Scientist: The surface this binder covers on erythronate-4-phosphate dehydrogenase is mostly loops, with tyrosines, exposed backbone and a few charged side chains. The binder is a helical miniprotein of 92 residues.

The target sequence: MKIGIIGAGNIGGNLTRRLTALGHDVSVANSRGPHTLTALAEETGATPVPVEEAARGAEIVVVTVPLKRVPDLPSGVLDGAADGVAVIDTGNYYPQQRDGRIAGIEDEGLTESRWTERHLGHPVVKAFNGTYAQDILDRPRPAGAPDRMALPVAGDDEAAKAKVRALIDGLGFDTVDAGGIDDSWRQQPDTPVYGLREGVDGVTQALAQASPERPAAFRG

The starting binder: MKLEELKKQLEVFKSYYGEKDDETLIELFNKNAELLKAIMNEIFSTYPDLDPSDYNQAYMYLSRGEKSADLTRQFFKLMVEVAEKQIEKLEQ

Co-folded model of the target and the binder:
Amino acid sequence: MKIGIIGAGNIGGNLTRRLTALGHDVSVANSRGPHTLTALAEETGATPVPVEEAARGAEIVVVTVPLKRVPDLPSGVLDGAADGVAVIDTGNYYPQQRDGRIAGIEDEGLTESRWTERHLGHPVVKAFNGTYAQDILDRPRPAGAPDRMALPVAGDDEAAKAKVRALIDGLGFDTVDAGGIDDSWRQQPDTPVYGLREGVDGVTQALAQASPERPAAFRG
Amino acid sequence: MKLEELKKQLEVFKSYYGEKDDETLIELFNKNAELLKAIMNEIFSTYPDLDPSDYNQAYMYLSRGEKSADLTRQFFKLMVEVAEKQIEKLEQ
């Protein structure tokens, strides 16, 4: 599958490693330019590209930049993607540690992914936002394994969500359908599912226990 | 937090990471969790190019009562790496 990865931090880098190892055609970009990604490209066989080219021909695009940097992405960054592209949003809102106050989230009450959708001009599937990056490398398990972790997946586009769930299954994890983007507060920091290492039943239970009120540590 | 204070914190993080007794290591986290949170929040807010995601997820696992020496050791390793990366950048 052709996959574009926008952001080469811990999540983006480890997704690049696993997806190339599975035989996907991966393009990877960051804000510093493709010359800064030579080591990752040599390690994985991924193609480092300018951010404007990351989505070209992609059937899946992973947006994995700091939330505060989403507005800095080029206008039309997704325009070259394949028809029916699924766009994964891995983002989290860390106002006190990183992002500063975001009025769309704080004053308008948008979920983090709804805010991201507005800037991208495209629907997203929220996934990986509560996944410890090293687990992407260390915790894959075969289908049916009793200790297989499950990841929550939220999105409004059922076809896109199905693609993302299939990708995650190929990465060695089960999934739980966490509803639409307006339901995605259930997997935001600091809900019970955030950072959880459990299977389908545990993740399902944790999503049901979430409170819609954003904790004080995650307000600006 | 300036370079000299960050270096002091790095030495504290290294002493925690260097603890070899599993039960003592877990207790170091449990006794110091609020202090470590305050220190790391100051580091991240001072140096916003650092990524807090792995730290936040590891901290949340452990603060829910996860009793894993391996996770605790990985957590202190993350703190060492965050501090070392920023010190290297400041000294360039």

Colleague: All structures and binding effects here are computed, not measured. The binder's third helix supplies most contacts. Mutations are always in the binder, and residues numbered above 92 are the target's.

Scientist: The first round is Y61A+V80I. Binder Tyr61 lies against target Gly195, Leu196 and Arg197, hydrogen-bonding to the first and last; Val80 makes no lasting contact. Should we expect improvement?

Colleague: Yes, improvement is expected, and this becomes the incumbent, the design to beat. Ala61 only grazes Tyr132 and Ile80 stays off the target, but binder Ser53 gains a hydrogen bond to Tyr94, and the backbones of Gln57 and Ala58 bond to Tyr132. Removing the ring may let the helix settle, though neither mutation is isolated.

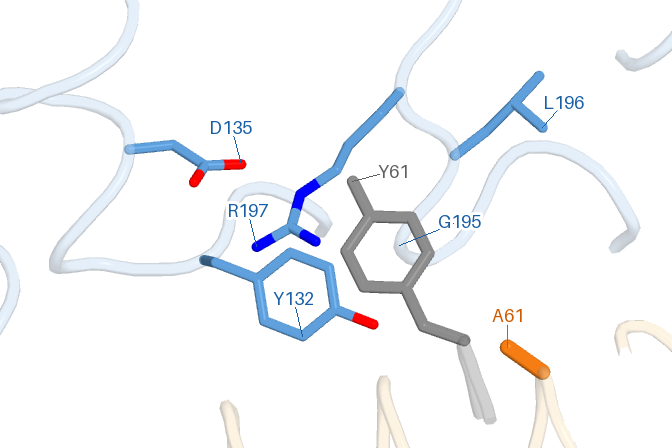
Y61A beside target Tyr132 and Gly195 to Arg197, with the old side chain gray, the new one orange and target residues blue. The close-ups each come from a single predicted structure, whose polar contacts are dashed; the text goes by what most predictions agree on, which may be fewer bonds.

Scientist: Suppose A58G+Q74S were introduced. Binder Ala58 has that backbone bond to Tyr132, and Gln74, in helix four, hydrogen-bonds to Arg197. What would happen to binding?

Colleague: It is predicted to weaken greatly. Neither replacement holds a contact, and the Ser53 bond to Tyr94 disappears. Glycine may loosen the helix, while serine is probably too short to reach Arg197.

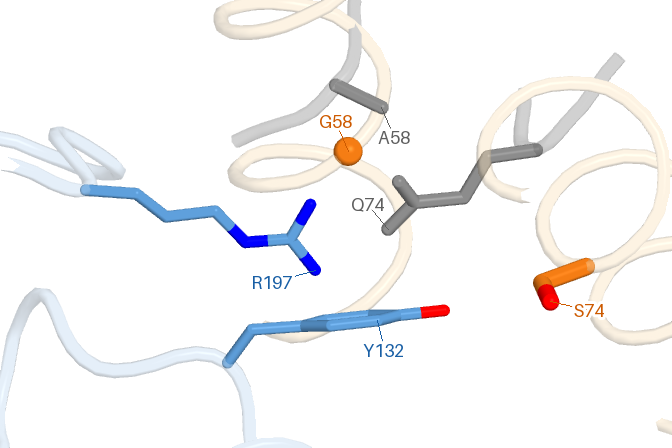
A58G+Q74S with target Tyr132 and Arg197.

Scientist: Binder Pro48, in a loop, brushes target Lys68 and Arg98. Arg64, in helix three, forms a salt bridge with Asp190 and bonds to the Thr191 and Tyr194 backbones. Would P48W+R64V be worth keeping?

Colleague: No, predicted binding declines sharply, with no reliable bound arrangement. Valine lacks arginine's reach and charge, a plausible cause, though tryptophan could also disturb the loop.

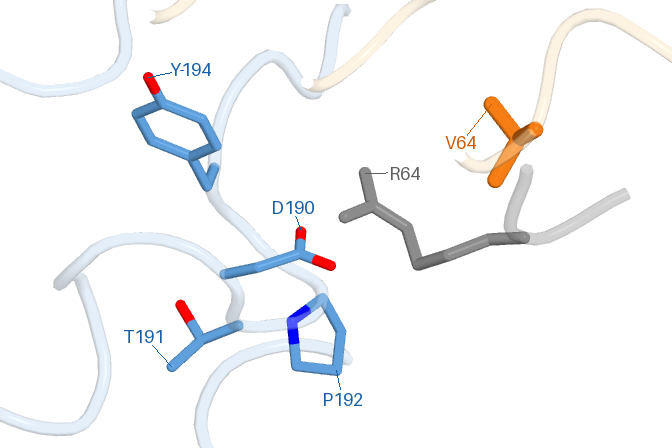
R64V overlaid on the earlier pose, near target Asp190, Thr191, Pro192 and Tyr194.

Scientist: Binder Phe44, in helix two, rests on Gln97. Gln57 nestles among Gly130, Thr131, Tyr132, Tyr194 and Gly195, bonding to target backbone. Is F44V+Q57N stronger or weaker?

Colleague: Much weaker in the prediction, which cannot place the binder with confidence. Asparagine may fall short of glutamine's partners, and valine offers less packing surface.

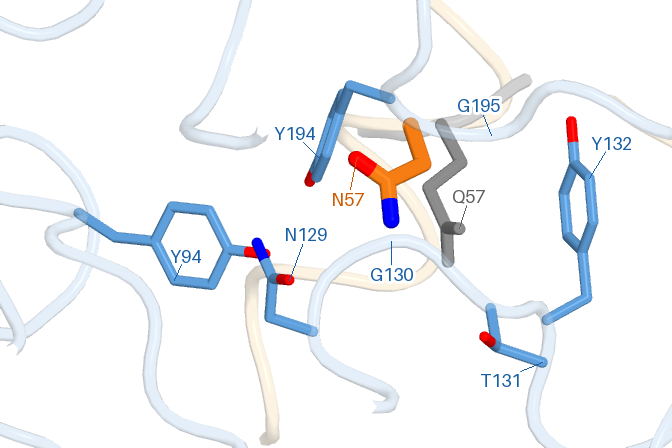
Q57N overlaid on the earlier pose, among target Gly130, Thr131, Tyr132 and Tyr194.

Scientist: Binder Asn41, in helix two, hydrogen-bonds to Gln97, and Ala61 hardly reaches Tyr132. Up, down or flat: binding after N41D+A61Q?

Colleague: Up, as computed, and both join the incumbent. Asp41 keeps the Gln97 bond, while Gln61 bonds to Tyr132 and the Gly195 backbone, although Gln57 loses one bond. A slender polar side chain seems to suit this loop, but the aspartate may contribute too.

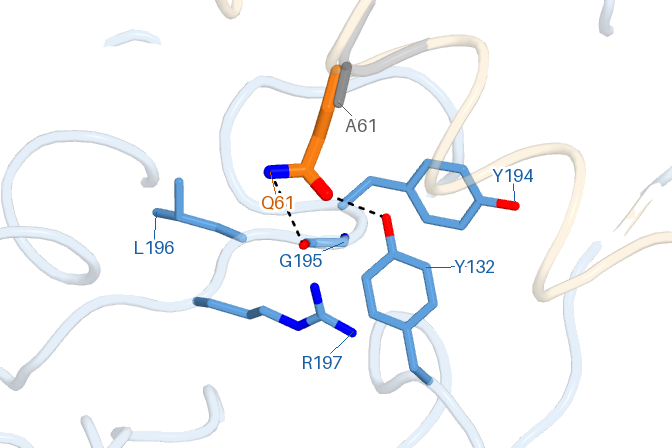
A61Q with target Tyr132 and Tyr194 to Arg197.

Scientist: Binder Pro52 starts helix three, against Tyr94 and Gln97, and Gln61 links Tyr132 and Gly195. Does P52S+Q61N undermine what the incumbent does well?

Colleague: Yes, predicted binding suffers badly, and no convincing complex emerges. Serine may sacrifice proline's rigidity and packing, and asparagine may not span the gap.

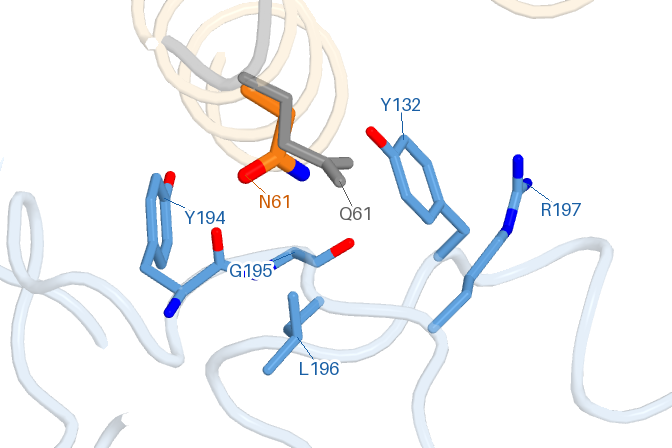
Q61N overlaid on the earlier pose, near target Tyr132 and Gly195.

Scientist: Binder Ser45, in helix two, skims Gln96 and Gln97, while Ser53 touches and hydrogen-bonds to Tyr94. If we introduced S45D+S53V, should we expect improvement?

Colleague: No, expect a steep decline, with the binder's placement uncertain. Valine removes a hydroxyl and adds branching beside Tyr94, which could explain it, as could the new charge at 45.

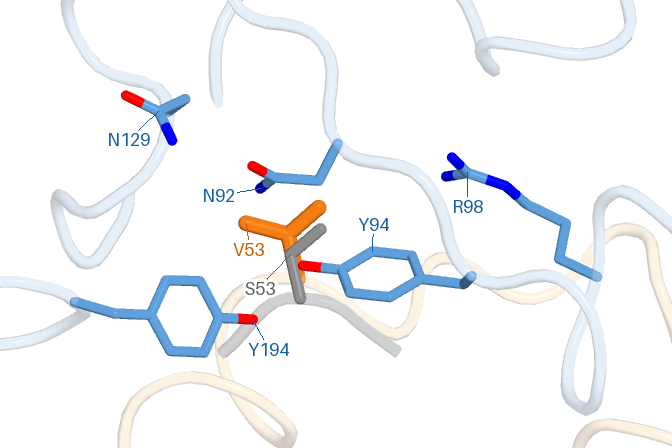
S53V overlaid on the earlier pose, near target Tyr94, Asn129 and Tyr194.

Scientist: Binder Met60, in helix three, lies against Asp190, Tyr194 and Phe218. Suppose M60S were introduced alone. What would happen?

Colleague: Binding is predicted to improve, making this the incumbent. Ser60 hydrogen-bonds to Asp190 and still touches Tyr194, while binder Arg64 moves a bond from the Thr191 backbone to that of Asp190. A small hydroxyl probably suits this acidic neighbour better than a long nonpolar chain.

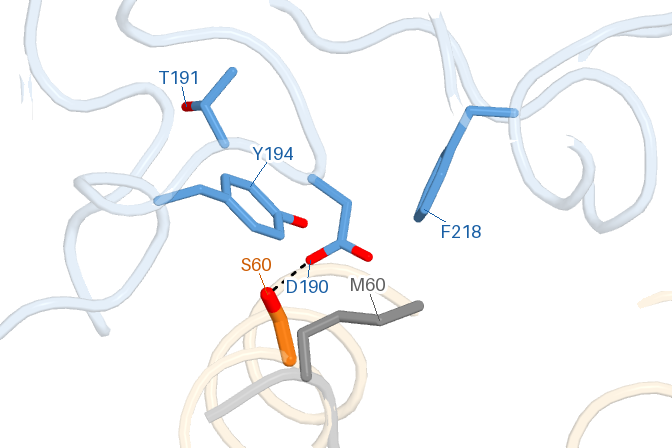
M60S with target Asp190, Tyr194 and Phe218.

Scientist: With binder Phe44 on Gln97 and Ser60 bonded to Asp190, would F44K+S60Y be worth adopting?

Colleague: No, modelled binding drops heavily, leaving no trustworthy pose. Tyrosine may crowd the space serine fits, and lysine may replace the ring's packing poorly.

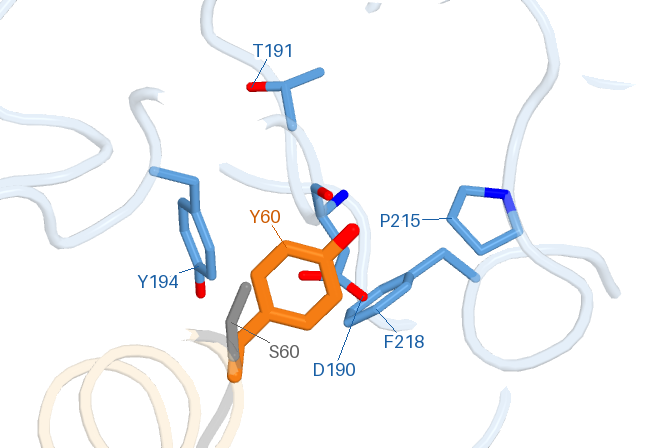
S60Y overlaid on the earlier pose, near target Asp190, Tyr194 and Phe218.

Scientist: Binder Asp54, early in helix three, touches Tyr132 and bonds to the Ala133 backbone. Gln61 now bonds to the Pro192 and Tyr194 backbones, lying along Gly195 and Leu196. Pick the word for D54E+Q61R: stronger or weaker?

Colleague: Weaker, by a wide predicted margin. Glu54 keeps Tyr132 but loses the Ala133 bond, and Arg61 sits near target Arg197. The missing bond and repulsion between positive charges are both plausible causes.

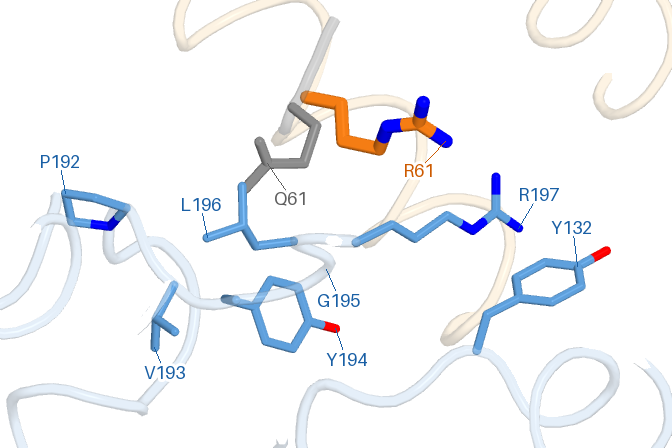
Q61R with target Pro192, Tyr194 and Arg197.

Scientist: Binder Asp51, in a loop, just reaches target Asn10. Arg64 bonds to the Asp190 backbone and rests on Thr191 and Pro192. Up, down or flat after D51A+R64L?

Colleague: Far down, as computed, with no settled binding position. Leucine's side chain cannot hydrogen-bond, which may matter more than losing the light touch at 51, though the two are not separated.

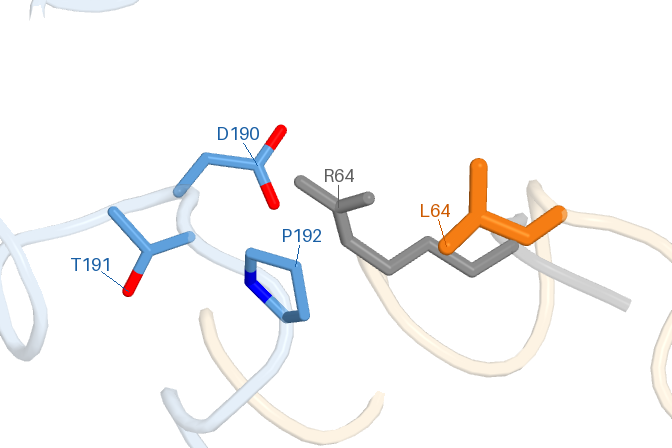
R64L overlaid on the earlier pose, near target Asp190, Thr191 and Pro192.

Scientist: Binder Asn56 bonds to Gln97 and touches Tyr194, while neighbouring Gln57 bonds to Thr131 and Tyr132. Does N56T+Q57Y undermine the incumbent?

Colleague: Yes, severely, according to the prediction. Thr56 meets Tyr94, Tyr194 and Phe218, and Tyr57 bonds to the Asn129 and Thr131 backbones. But the bond from 56 to Gln97 goes, and binder Gln61 trades its two backbone partners for Tyr132. The new contacts may come at the expense of the wider fit.

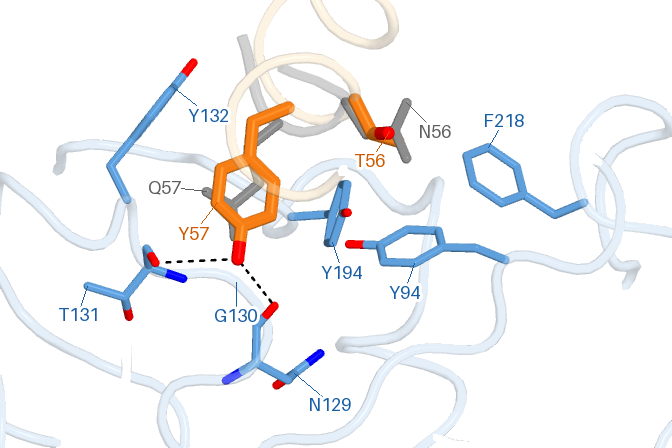
N56T+Q57Y with target Tyr94, Asn129, Thr131 and Tyr194.

Scientist: Back to binder Asp51, grazing target Asn10, and Arg64, holding Asp190 to Pro192. If we introduced D51H+R64V, should we expect improvement?

Colleague: No, expect a large decline, without a dependable pose. Another nonpolar replacement at 64 suggests the arginine matters, though each comes with a second mutation.

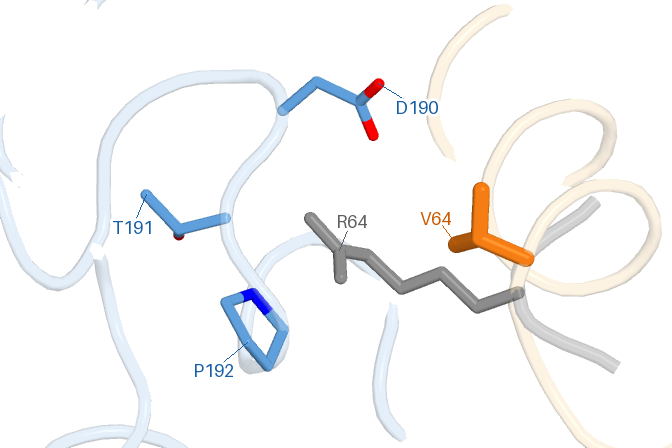
R64V overlaid on the earlier pose, beside target Asp190 to Pro192.

Scientist: Suppose the next round introduced Q61R+Q74E. Binder Gln61 bonds to the Pro192 and Tyr194 backbones, and Gln74 to Arg197. What would happen?

Colleague: Little change in binding is predicted, so the incumbent stays. Arg61 reproduces glutamine's contacts, and Glu74 forms a salt bridge with Arg197. That negative charge may ease the repulsion suggested earlier, but Asp54 is also intact this time.

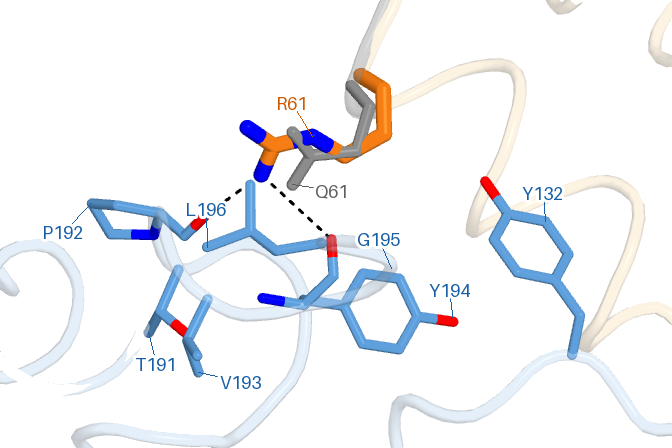
Q61R with target Pro192, Tyr194, Gly195 and Leu196.

Scientist: Would Q61F alone be worth keeping, given binder Gln61's two backbone partners and its contact with Gly195 and Leu196?

Colleague: No, computed binding falls steeply. Phe61 retains only Leu196, and binder Gln57 loses Thr131. A bulky ring without hydrogen-bonding groups appears ill suited to this exposed backbone.

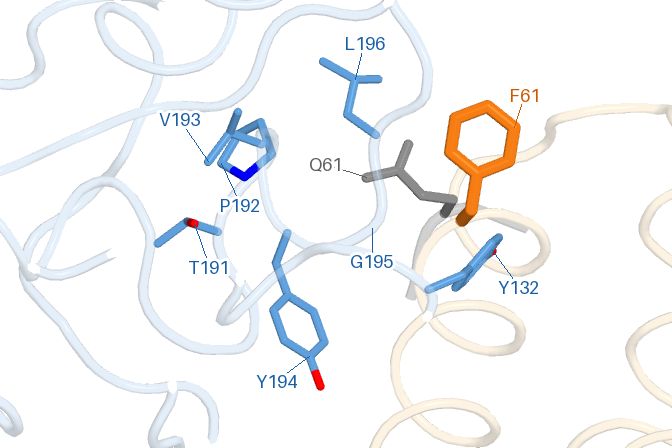
Q61F with target Tyr132 and Pro192 to Leu196.

Scientist: Binder Asp54 contacts Tyr132 and the Ala133 backbone. Is D54I stronger or weaker?

Colleague: Far weaker, as modelled, with no clear docking position. Isoleucine's side chain cannot accept a hydrogen bond. Since glutamate also loses the Ala133 bond, both polarity and length probably matter.

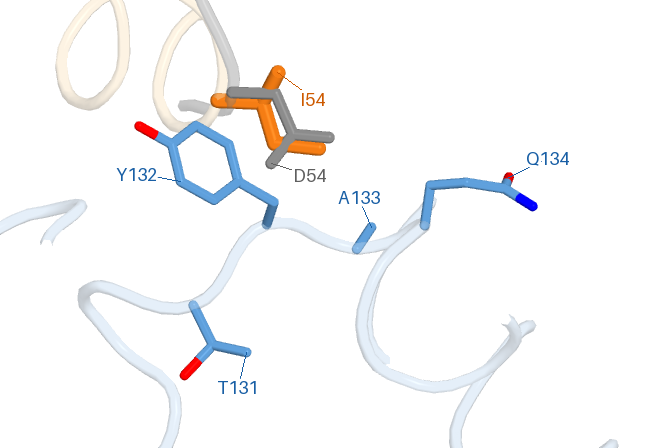
D54I overlaid on the earlier pose, near target Tyr132 and Ala133.

Scientist: Binder Ser60 and Arg64 both hydrogen-bond to Asp190. Up, down or flat after S60N+R64G?

Colleague: Down a long way in the prediction, and the complex is unresolved. Glycine removes arginine's contacts and may destabilize the helix, while asparagine might fit less well than serine.

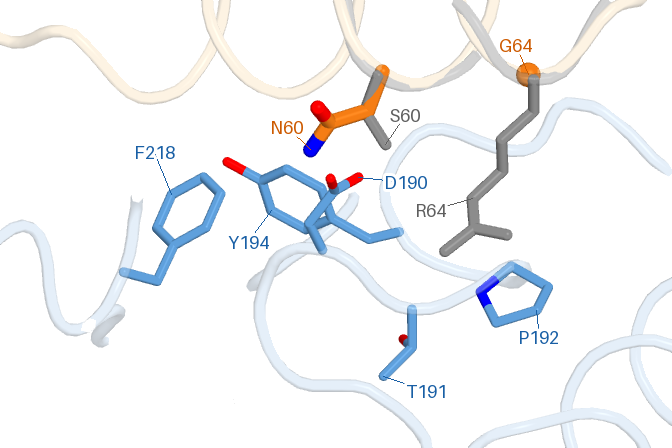
S60N+R64G overlaid on the earlier pose, near target Asp190, Pro192 and Tyr194.

Scientist: Which design is best overall?

Colleague: The incumbent from round eight, carrying N41D+M60S+Y61Q+V80I, is predicted to bind far better than the start, with a confidently modelled interface.

Its sequence: MKLEELKKQLEVFKSYYGEKDDETLIELFNKNAELLKAIMDEIFSTYPDLDPSDYNQAYSQLSRGEKSADLTRQFFKLMIEVAEKQIEKLEQ

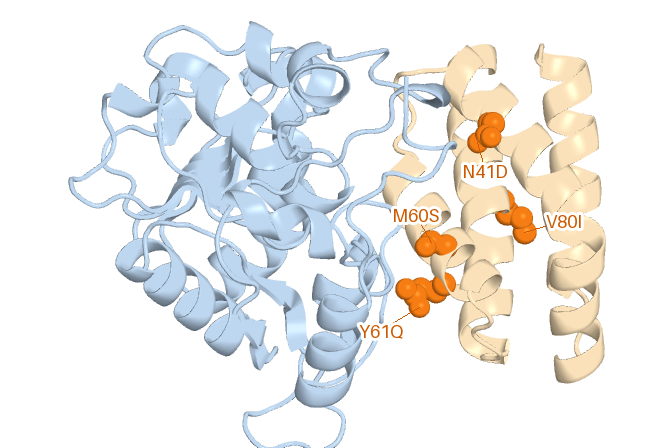
The final complex, with the target pale blue, the binder pale orange and side chains that differ from the start as orange spheres.

Scientist: What does this target want from a binder?

Colleague: The predictions favor a helix whose polar side chains reach the target's loop backbone: binder Asp54 to Ala133, Gln57 to Thr131, Gln61 to Pro192 and Tyr194, and Arg64 to Asp190. Single mutations give the clearest support, for aspartate at 54, small polar serine at 60, and a flexible hydrogen-bond donor at 61, where arginine also serves alongside Glu74.

Around these, binder Asp41, Phe44, Pro52, Ser53 and Asn56 cover Tyr94 and Gln97 with packing and hydrogen bonds, Ala58 and Leu71 meet Tyr132, and glutamine or glutamate at 74 reaches Arg197. The predictions disfavor an aromatic ring at 61 and a hydrophobic residue at 54. Less certainly, since the mutations come in pairs, they argue against bulk at 60, resizing Gln57, losing Arg64, putting glycine in helix three, and leaving an uncompensated positive charge near target Arg197.